Designing a minibinder against a bacterial VOC domain-containing protein

The surface that the binder covers is a stretch of beta strands and neighboring loops on a bacterial VOC domain-containing protein. It mixes aromatic and aliphatic side chains with polar and charged ones.

The target sequence is: MGYSIEVLTLPVGDVDRAIRFYTEQAGFVLDVDYHPNAGFRVVQLTPPGSSSSIQFGIGLTDAAPGSVRATYLVVNDIETAHRELTGRGVPVSPIRHKAETGDWQGDHAPGIDPERRDYASFADFTDPDGNTWLLQERGYTRGSGSQG

The starting binder, 94 residues long, is: MEEEKVYVLDLSDSGLTPEEMVERIKNKILSLEDEPSYRLIVFYSDGDEGYFTIRFASPGFERKLRRVLGYMEEYLRAKEAGDLESFFERLRRR

Predicted starting complex, target first:
Amino acid sequence: MGYSIEVLTLPVGDVDRAIRFYTEQAGFVLDVDYHPNAGFRVVQLTPPGSSSSIQFGIGLTDAAPGSVRATYLVVNDIETAHRELTGRGVPVSPIRHKAETGDWQGDHAPGIDPERRDYASFADFTDPDGNTWLLQERGYTRGSGSQG
Amino acid sequence: MEEEKVYVLDLSDSGLTPEEMVERIKNKILSLEDEPSYRLIVFYSDGDEGYFTIRFASPGFERKLRRVLGYMEEYLRAKEAGDLESFFERLRRR
């Protein structure tokens, strides 16, 4: 028996603003926006290339708007993803990576992992309601079309 | 400014059960699978309306559509039964 995460509920306070952010800036595909009345709305969006989706709306959850932290978006080229997101106006943090142990201060070192190791490079961004996302790189291949 | 195609499905005098309404809506959406995107406005009994914005580019779209239709069927059953507060409580706990 297998499981799949198919949809995650993301609490937002302004549904139309969230739709604009996720479609126009984050590049997610709008699947459905079902709005039968003022008290009930279901919006479902899918990150490009993902079989999992997010949903938000009105009447879907009692979680506080903006309360979800650290949802991961895994990408095969974090430099390209960072460039595309910032180019659309998303305030993405600088890329950082896991530092080697030793005399370091803090959690990560600045910049992309020099060896492009799986799961070593990170960036983050926050939606207009305060929900946070992490970009993490896996499966980078030098010389592929991903270095655009 | 993007102009999207708008389609209408009027079920307001149909006498259909919630399940039958959902099947009609599903069939209407599937009949429009050649449209890259559109809005569908559905009129229900008692002056309710709902709308869908549809894109056929997302992987697993039919599965995801069935999920939203499930919410819709549950909502319509609860509305018919006069039990919307219980429906919203169940939904919030999901």

All structures here, and all verdicts of better, worse or unchanged, come from computation and not from measurement. Each round makes substitutions in the parent, meaning the best binder so far. The starting design has no reliably predicted position on the target.

1. Is Y75->F + L91->V a gain or a loss for binding? A predicted gain, and it becomes the parent. The binder now takes up a defined position, with F75 in helix 2 against target loop residues P36 and N37, and V91 in helix 3 against target F40 and L60. One substitution removes a hydroxyl and the other shortens a hydrophobic side chain. Either might ease the fit against these loops, and this round cannot separate them.

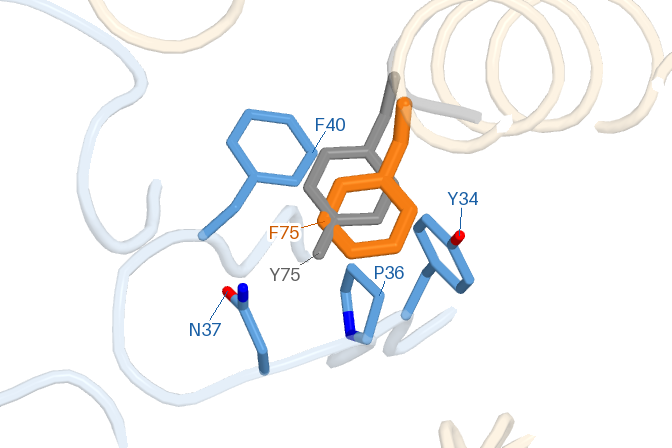
Y75->F is shown near target Y34, P36, N37 and F40, with the old side chain gray, the new one orange and target residues blue. Each close-up shows one of several predicted models, with close polar atoms joined by dashes; a bond that most other predictions lack is treated as absent in the text.

2. Would F52->Y loosen the binder's grip? No, the predicted grip stays about the same, and the parent is kept. Either ring at this strand 3 position rests on target Y34, so the added hydroxyl appears to contribute little.

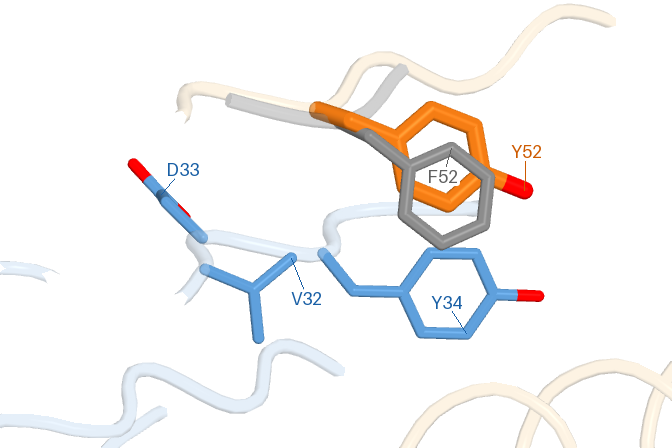
F52->Y is shown with target V32, D33 and Y34.

3. Suppose R92->F is claimed to improve on the parent: do the predictions agree? They disagree; it does worse and is dropped. The parent's R92, in helix 3, only grazes the target loop from G59 to D62, yet the variant has no dependable placement. Such light contact hardly explains the loss, though a positive charge may suit the neighborhood of target D62 better than a nonpolar ring.

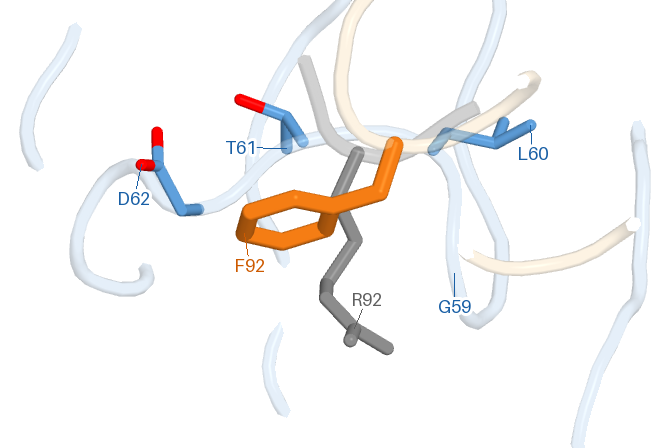
R92->F is shown with target G59, L60, T61 and D62.

4. Does F52->H + R67->E count as a gain or a loss? A computed loss, so the parent stays. Binder R67, in helix 2, lies against target E6 and V7 and forms a salt bridge with E6. Glutamate would put like charges together there, while histidine at binder position 52 offers target Y34 a more polar partner. Either could be why the variant finds no clear position.

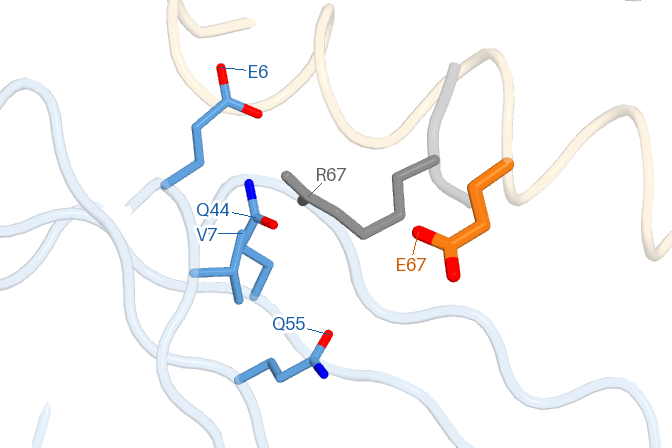
R67->E is shown with target E6, V7, Q44 and Q55.

5. If T53->W were made, would the hold on the target weaken? No, the modelled hold is much the same, and the substitution is not kept. This strand 3 residue retains its backbone hydrogen bond to the backbone of target D33, a link that needs no particular side chain, but stops touching target L30. Elsewhere, binder F61 gains contact with target D31, while binder Y51 loses its packing and hydrogen bonds with target H35. The changes may roughly cancel.

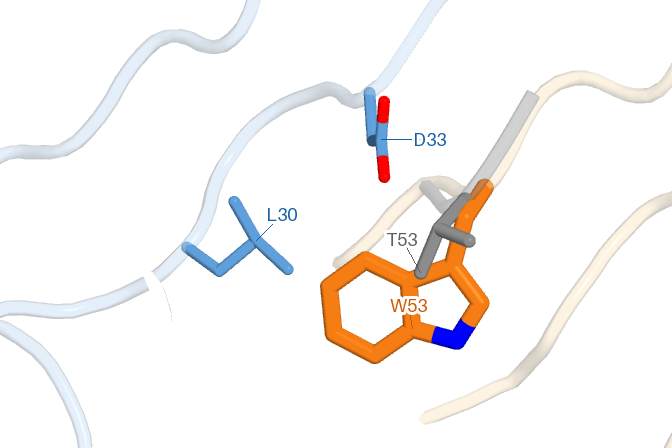
T53->W is shown with target L30 and D33.

6. Is it fair to say that E49->T + Y71->V binds better than the parent? No, it is predicted to bind worse and is set aside, with no trustworthy bound arrangement. In the parent, E49 only brushes target H35 and P36, whereas Y71 in helix 2 covers target F40, V42 and L60. Valine probably cannot span that hydrophobic patch, although the substitution at position 49 may share the blame.

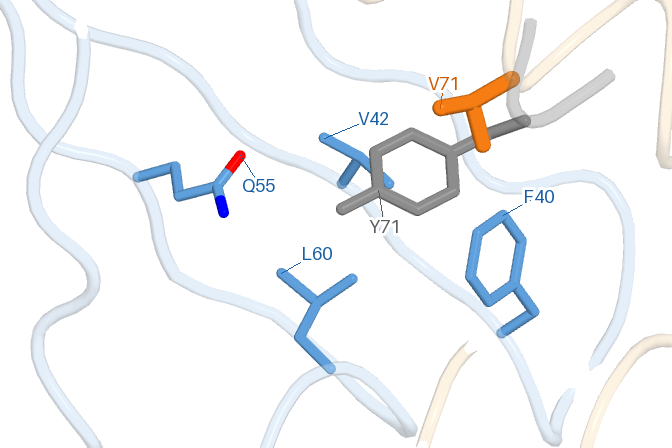
Y71->V is shown with target F40, V42, Q55 and L60.

7. Would you call F87->I a gain or a loss? A loss, by prediction, and the parent stands. Binder F87 in helix 3 leans on target F40, and with isoleucine the binder's position becomes uncertain. A smaller, branched side chain may be a poor replacement for contact between two rings.

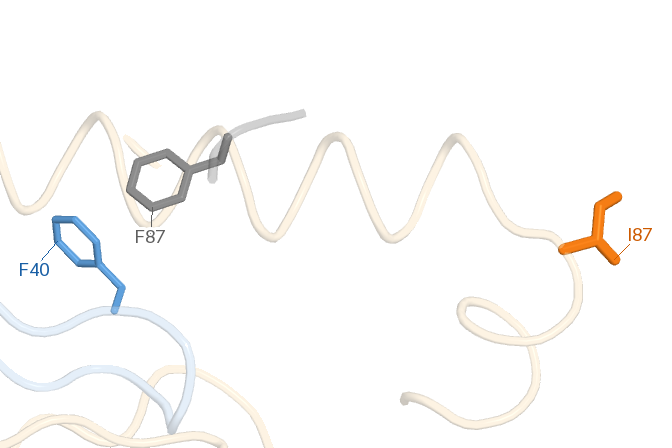
F87->I is shown with target F40, the variant being laid onto the parent's pose.

8. Would F52->L + V68->I cost the binder some grip? No, its grip is expected to tighten, and both substitutions carry forward. Binder L52 keeps the contact with target Y34. In helix 2, I68 touches target V32 and Y34 as valine does, and also reaches target V42, so its extra carbon may fill spare room. Binder Y44 now meets target P36, binder Y51 hydrogen-bonds to target R41, and binder K64 settles against target D31 while losing a hydrogen bond to target S53. Neither substitution can be credited alone.

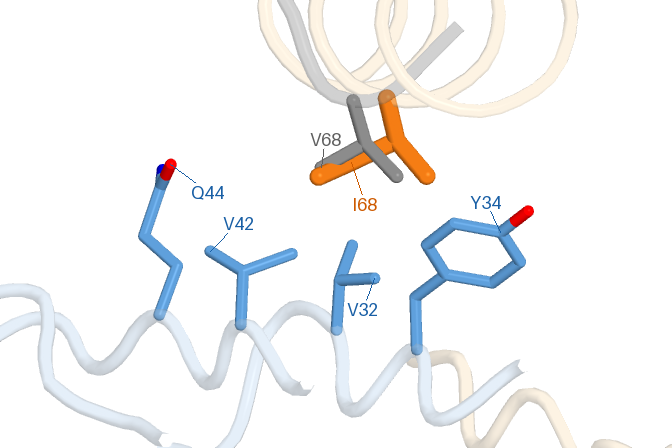
V68->I is shown with target V32, Y34, V42 and Q44.

9. Would you agree that R63->H makes a better binder? No, it is computed to be about equal, and the parent remains. Binder R63 in helix 2 forms a salt bridge with target E6, whereas histidine makes no lasting contact. Binder Y44 also leaves target P36. Both interactions therefore seem dispensable here.

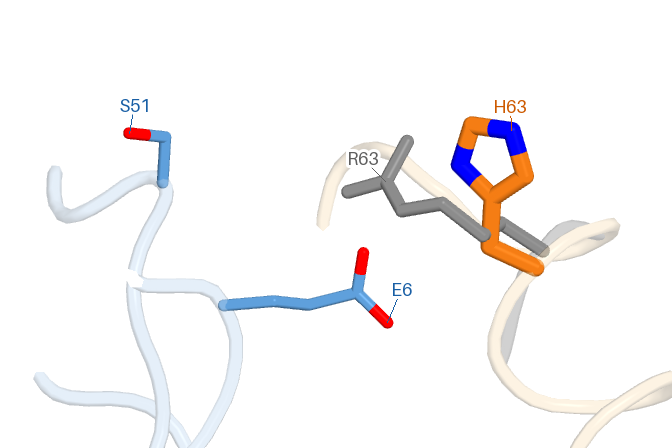
R63->H is shown with target E6 and S51.

10. Does binding gain or lose from Y44->H + K64->L? It is predicted to lose, and the pair is discarded. The parent's Y44, in strand 2, touches target P36, and its K64, in helix 2, makes a salt bridge with target D31 and a hydrogen bond to target T46. Leucine's side chain can make neither bond, a plausible reason why the variant cannot be placed reliably, though H44 may contribute.

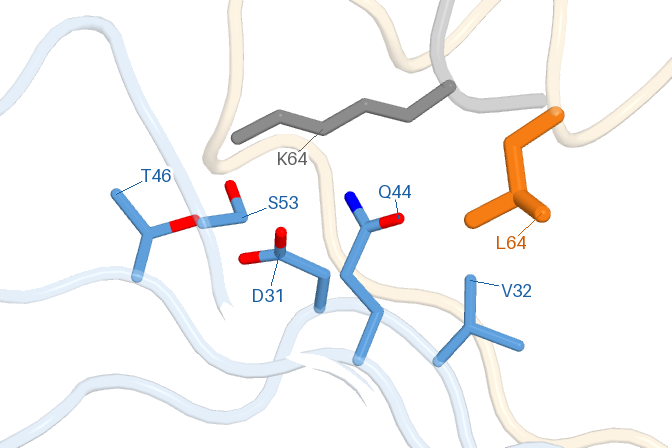
K64->L is shown with target D31, V32, Q44, T46 and S53.

11. Would the grip slacken with F75->I? Yes, the predicted grip is far weaker, so the parent is retained. Binder F75 lies against target P36 and N37, and with isoleucine no convincing complex emerges. Aromatic rings often stack well on proline, and isoleucine lacks the flat face that this loop seems to need.

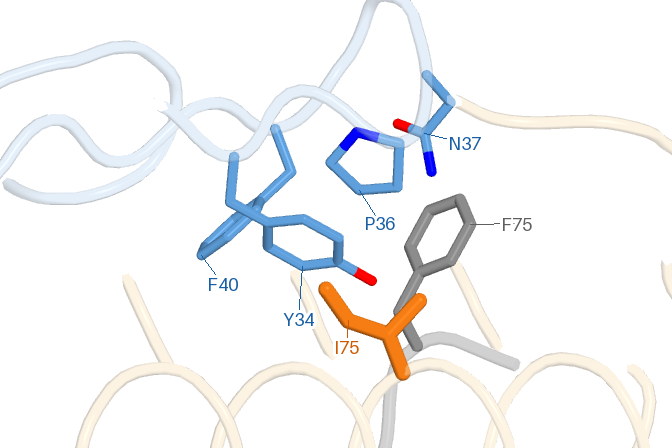
F75->I is shown with target Y34, P36, N37 and F40.

12. Does the claim that F75->Y beats the parent hold up? No, modelled binding is about equal, and F75 stays. Tyrosine touches the same target residues, P36 and N37, which suggests that the ring is what matters. Because this restores the starting residue at little cost, L91->V is the likelier source of the gain in round 1, although the parent has changed since.

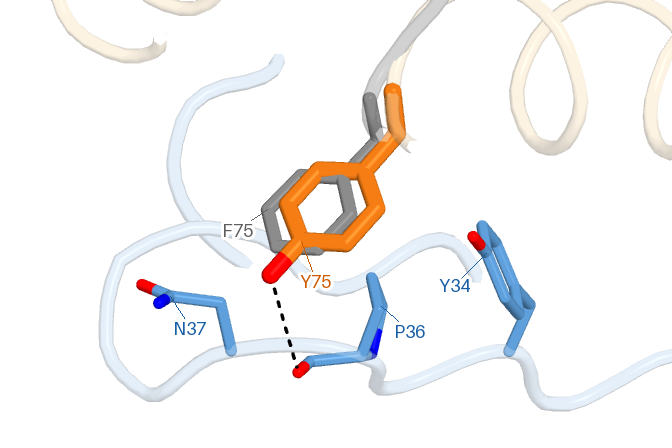
F75->Y is shown with target Y34, P36 and N37.

13. Which is Y51->K + R55->L, a gain or a loss? A predicted loss, with no settled position on the target, and it goes no further. Both residues belong to binder strand 3, where Y51 pairs backbone to backbone with target H35, and R55 with target D31. Y51 also rests on H35 and hydrogen-bonds to it and to target R41. Lysine may be repelled by R41, and leucine removes a positive charge near acidic D31, but the two effects are not isolated.

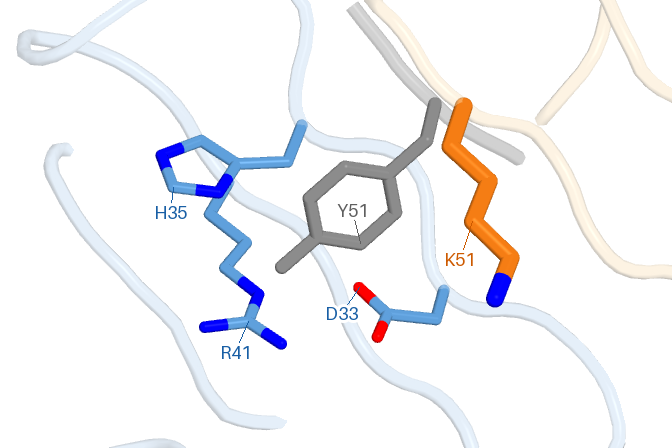
Y51->K is shown with target D33, H35 and R41.

14. With I68->L, would the binder lose grip? No, its computed grip tightens, making this the new parent. Leucine keeps target V32 and Y34 but gives up target V42. Binder Y71 gains a hydrogen bond to target Q55, and binder Y44 loses touch with target P36. Reaching V42 from position 68 thus appears unnecessary; side-chain shape, and how it lets helix 2 sit, may matter more.

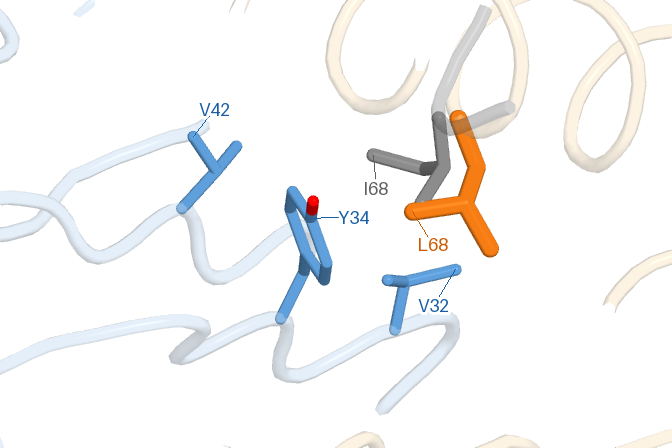
I68->L is shown with target V32, Y34 and V42.

15. Can V42->L + A57->S be called a better binder than the parent? Yes, it is predicted to bind better, and both substitutions are kept. Neither original residue has a persistent target contact. Binder L42, in strand 2, now just skims target Y34, while binder S57, in a loop, still makes none. Elsewhere, binder R92 gains a salt bridge with target D62. The local contacts explain little, so the benefit may be indirect.

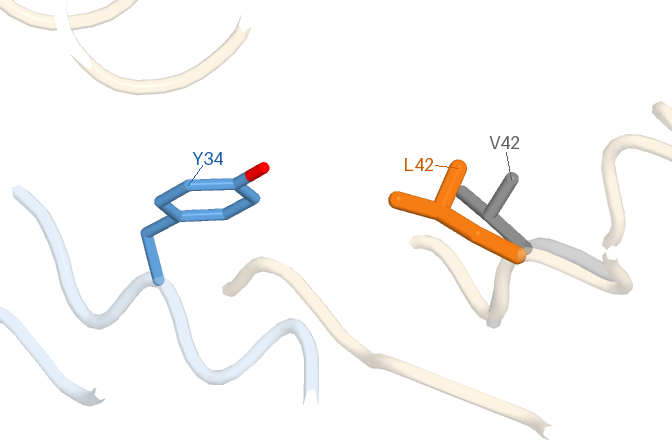
Binder V42->L is shown with target Y34.

16. Is F88->Y, in your view, a gain or a loss? A modelled gain, and it is adopted. Binder F88 in helix 3 sits against target G39 and F40. Tyrosine keeps G39, lets go of F40 and adds a hydrogen bond to target N37. Its hydroxyl probably suits this polar edge of the hydrophobic patch.

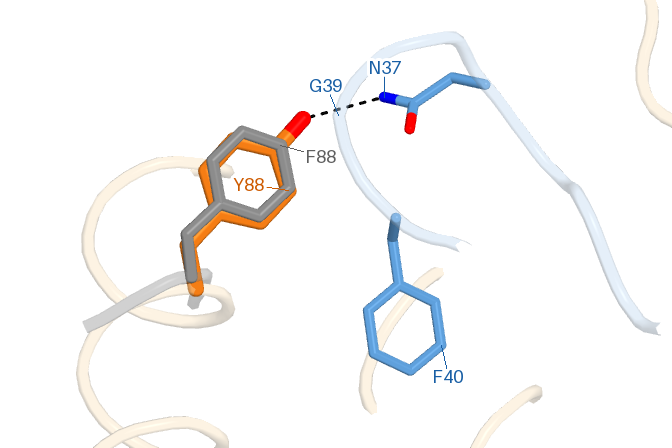
F88->Y is shown with target N37, G39 and F40.

The best design overall is the one from round 16, which has a confidently modelled interface and is predicted to be far better than the start. It carries V42->L + F52->L + A57->S + V68->L + Y75->F + F88->Y + L91->V.

Its sequence is: MEEEKVYVLDLSDSGLTPEEMVERIKNKILSLEDEPSYRLILFYSDGDEGYLTIRFSSPGFERKLRRLLGYMEEFLRAKEAGDLESFYERVRRR

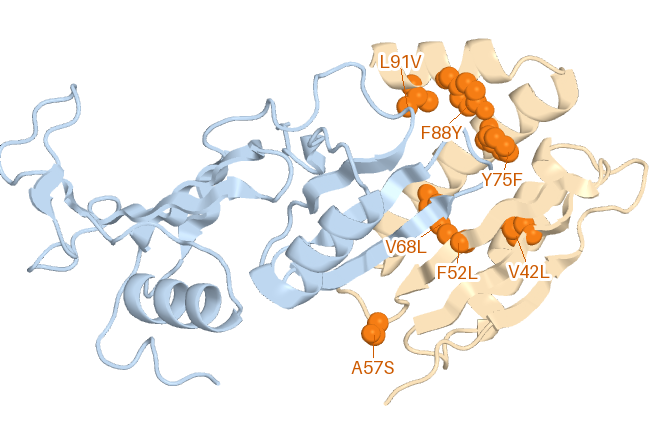
The whole final complex is shown with the target pale blue, the binder pale orange and side chains that differ from the start as orange spheres.

What does this target want from a binder? The predictions favor a strand that pairs with its own, here through backbone hydrogen bonds from binder Y51, T53 and R55 to target H35, D33 and D31. Alongside it they favor hydrophobic cover: binder L52, L68, Y71 and M72 around target Y34, and binder Y71, F87 and V91 over the patch around target F40. Binder position 75 does best with an aromatic ring against target P36, and position 88 with a tyrosine that can hydrogen-bond to target N37. Positive side chains complete the interface, with binder K64, R67 and R92 meeting target D31, E6 and D62 respectively.

The predictions disfavor replacing the binder's rings at 75 or 87 with isoleucine, or its R92 with phenylalanine. On the weaker evidence of paired substitutions, they also argue against shrinking binder Y71, putting lysine at position 51, and removing or reversing the positive charges at positions 64 and 67.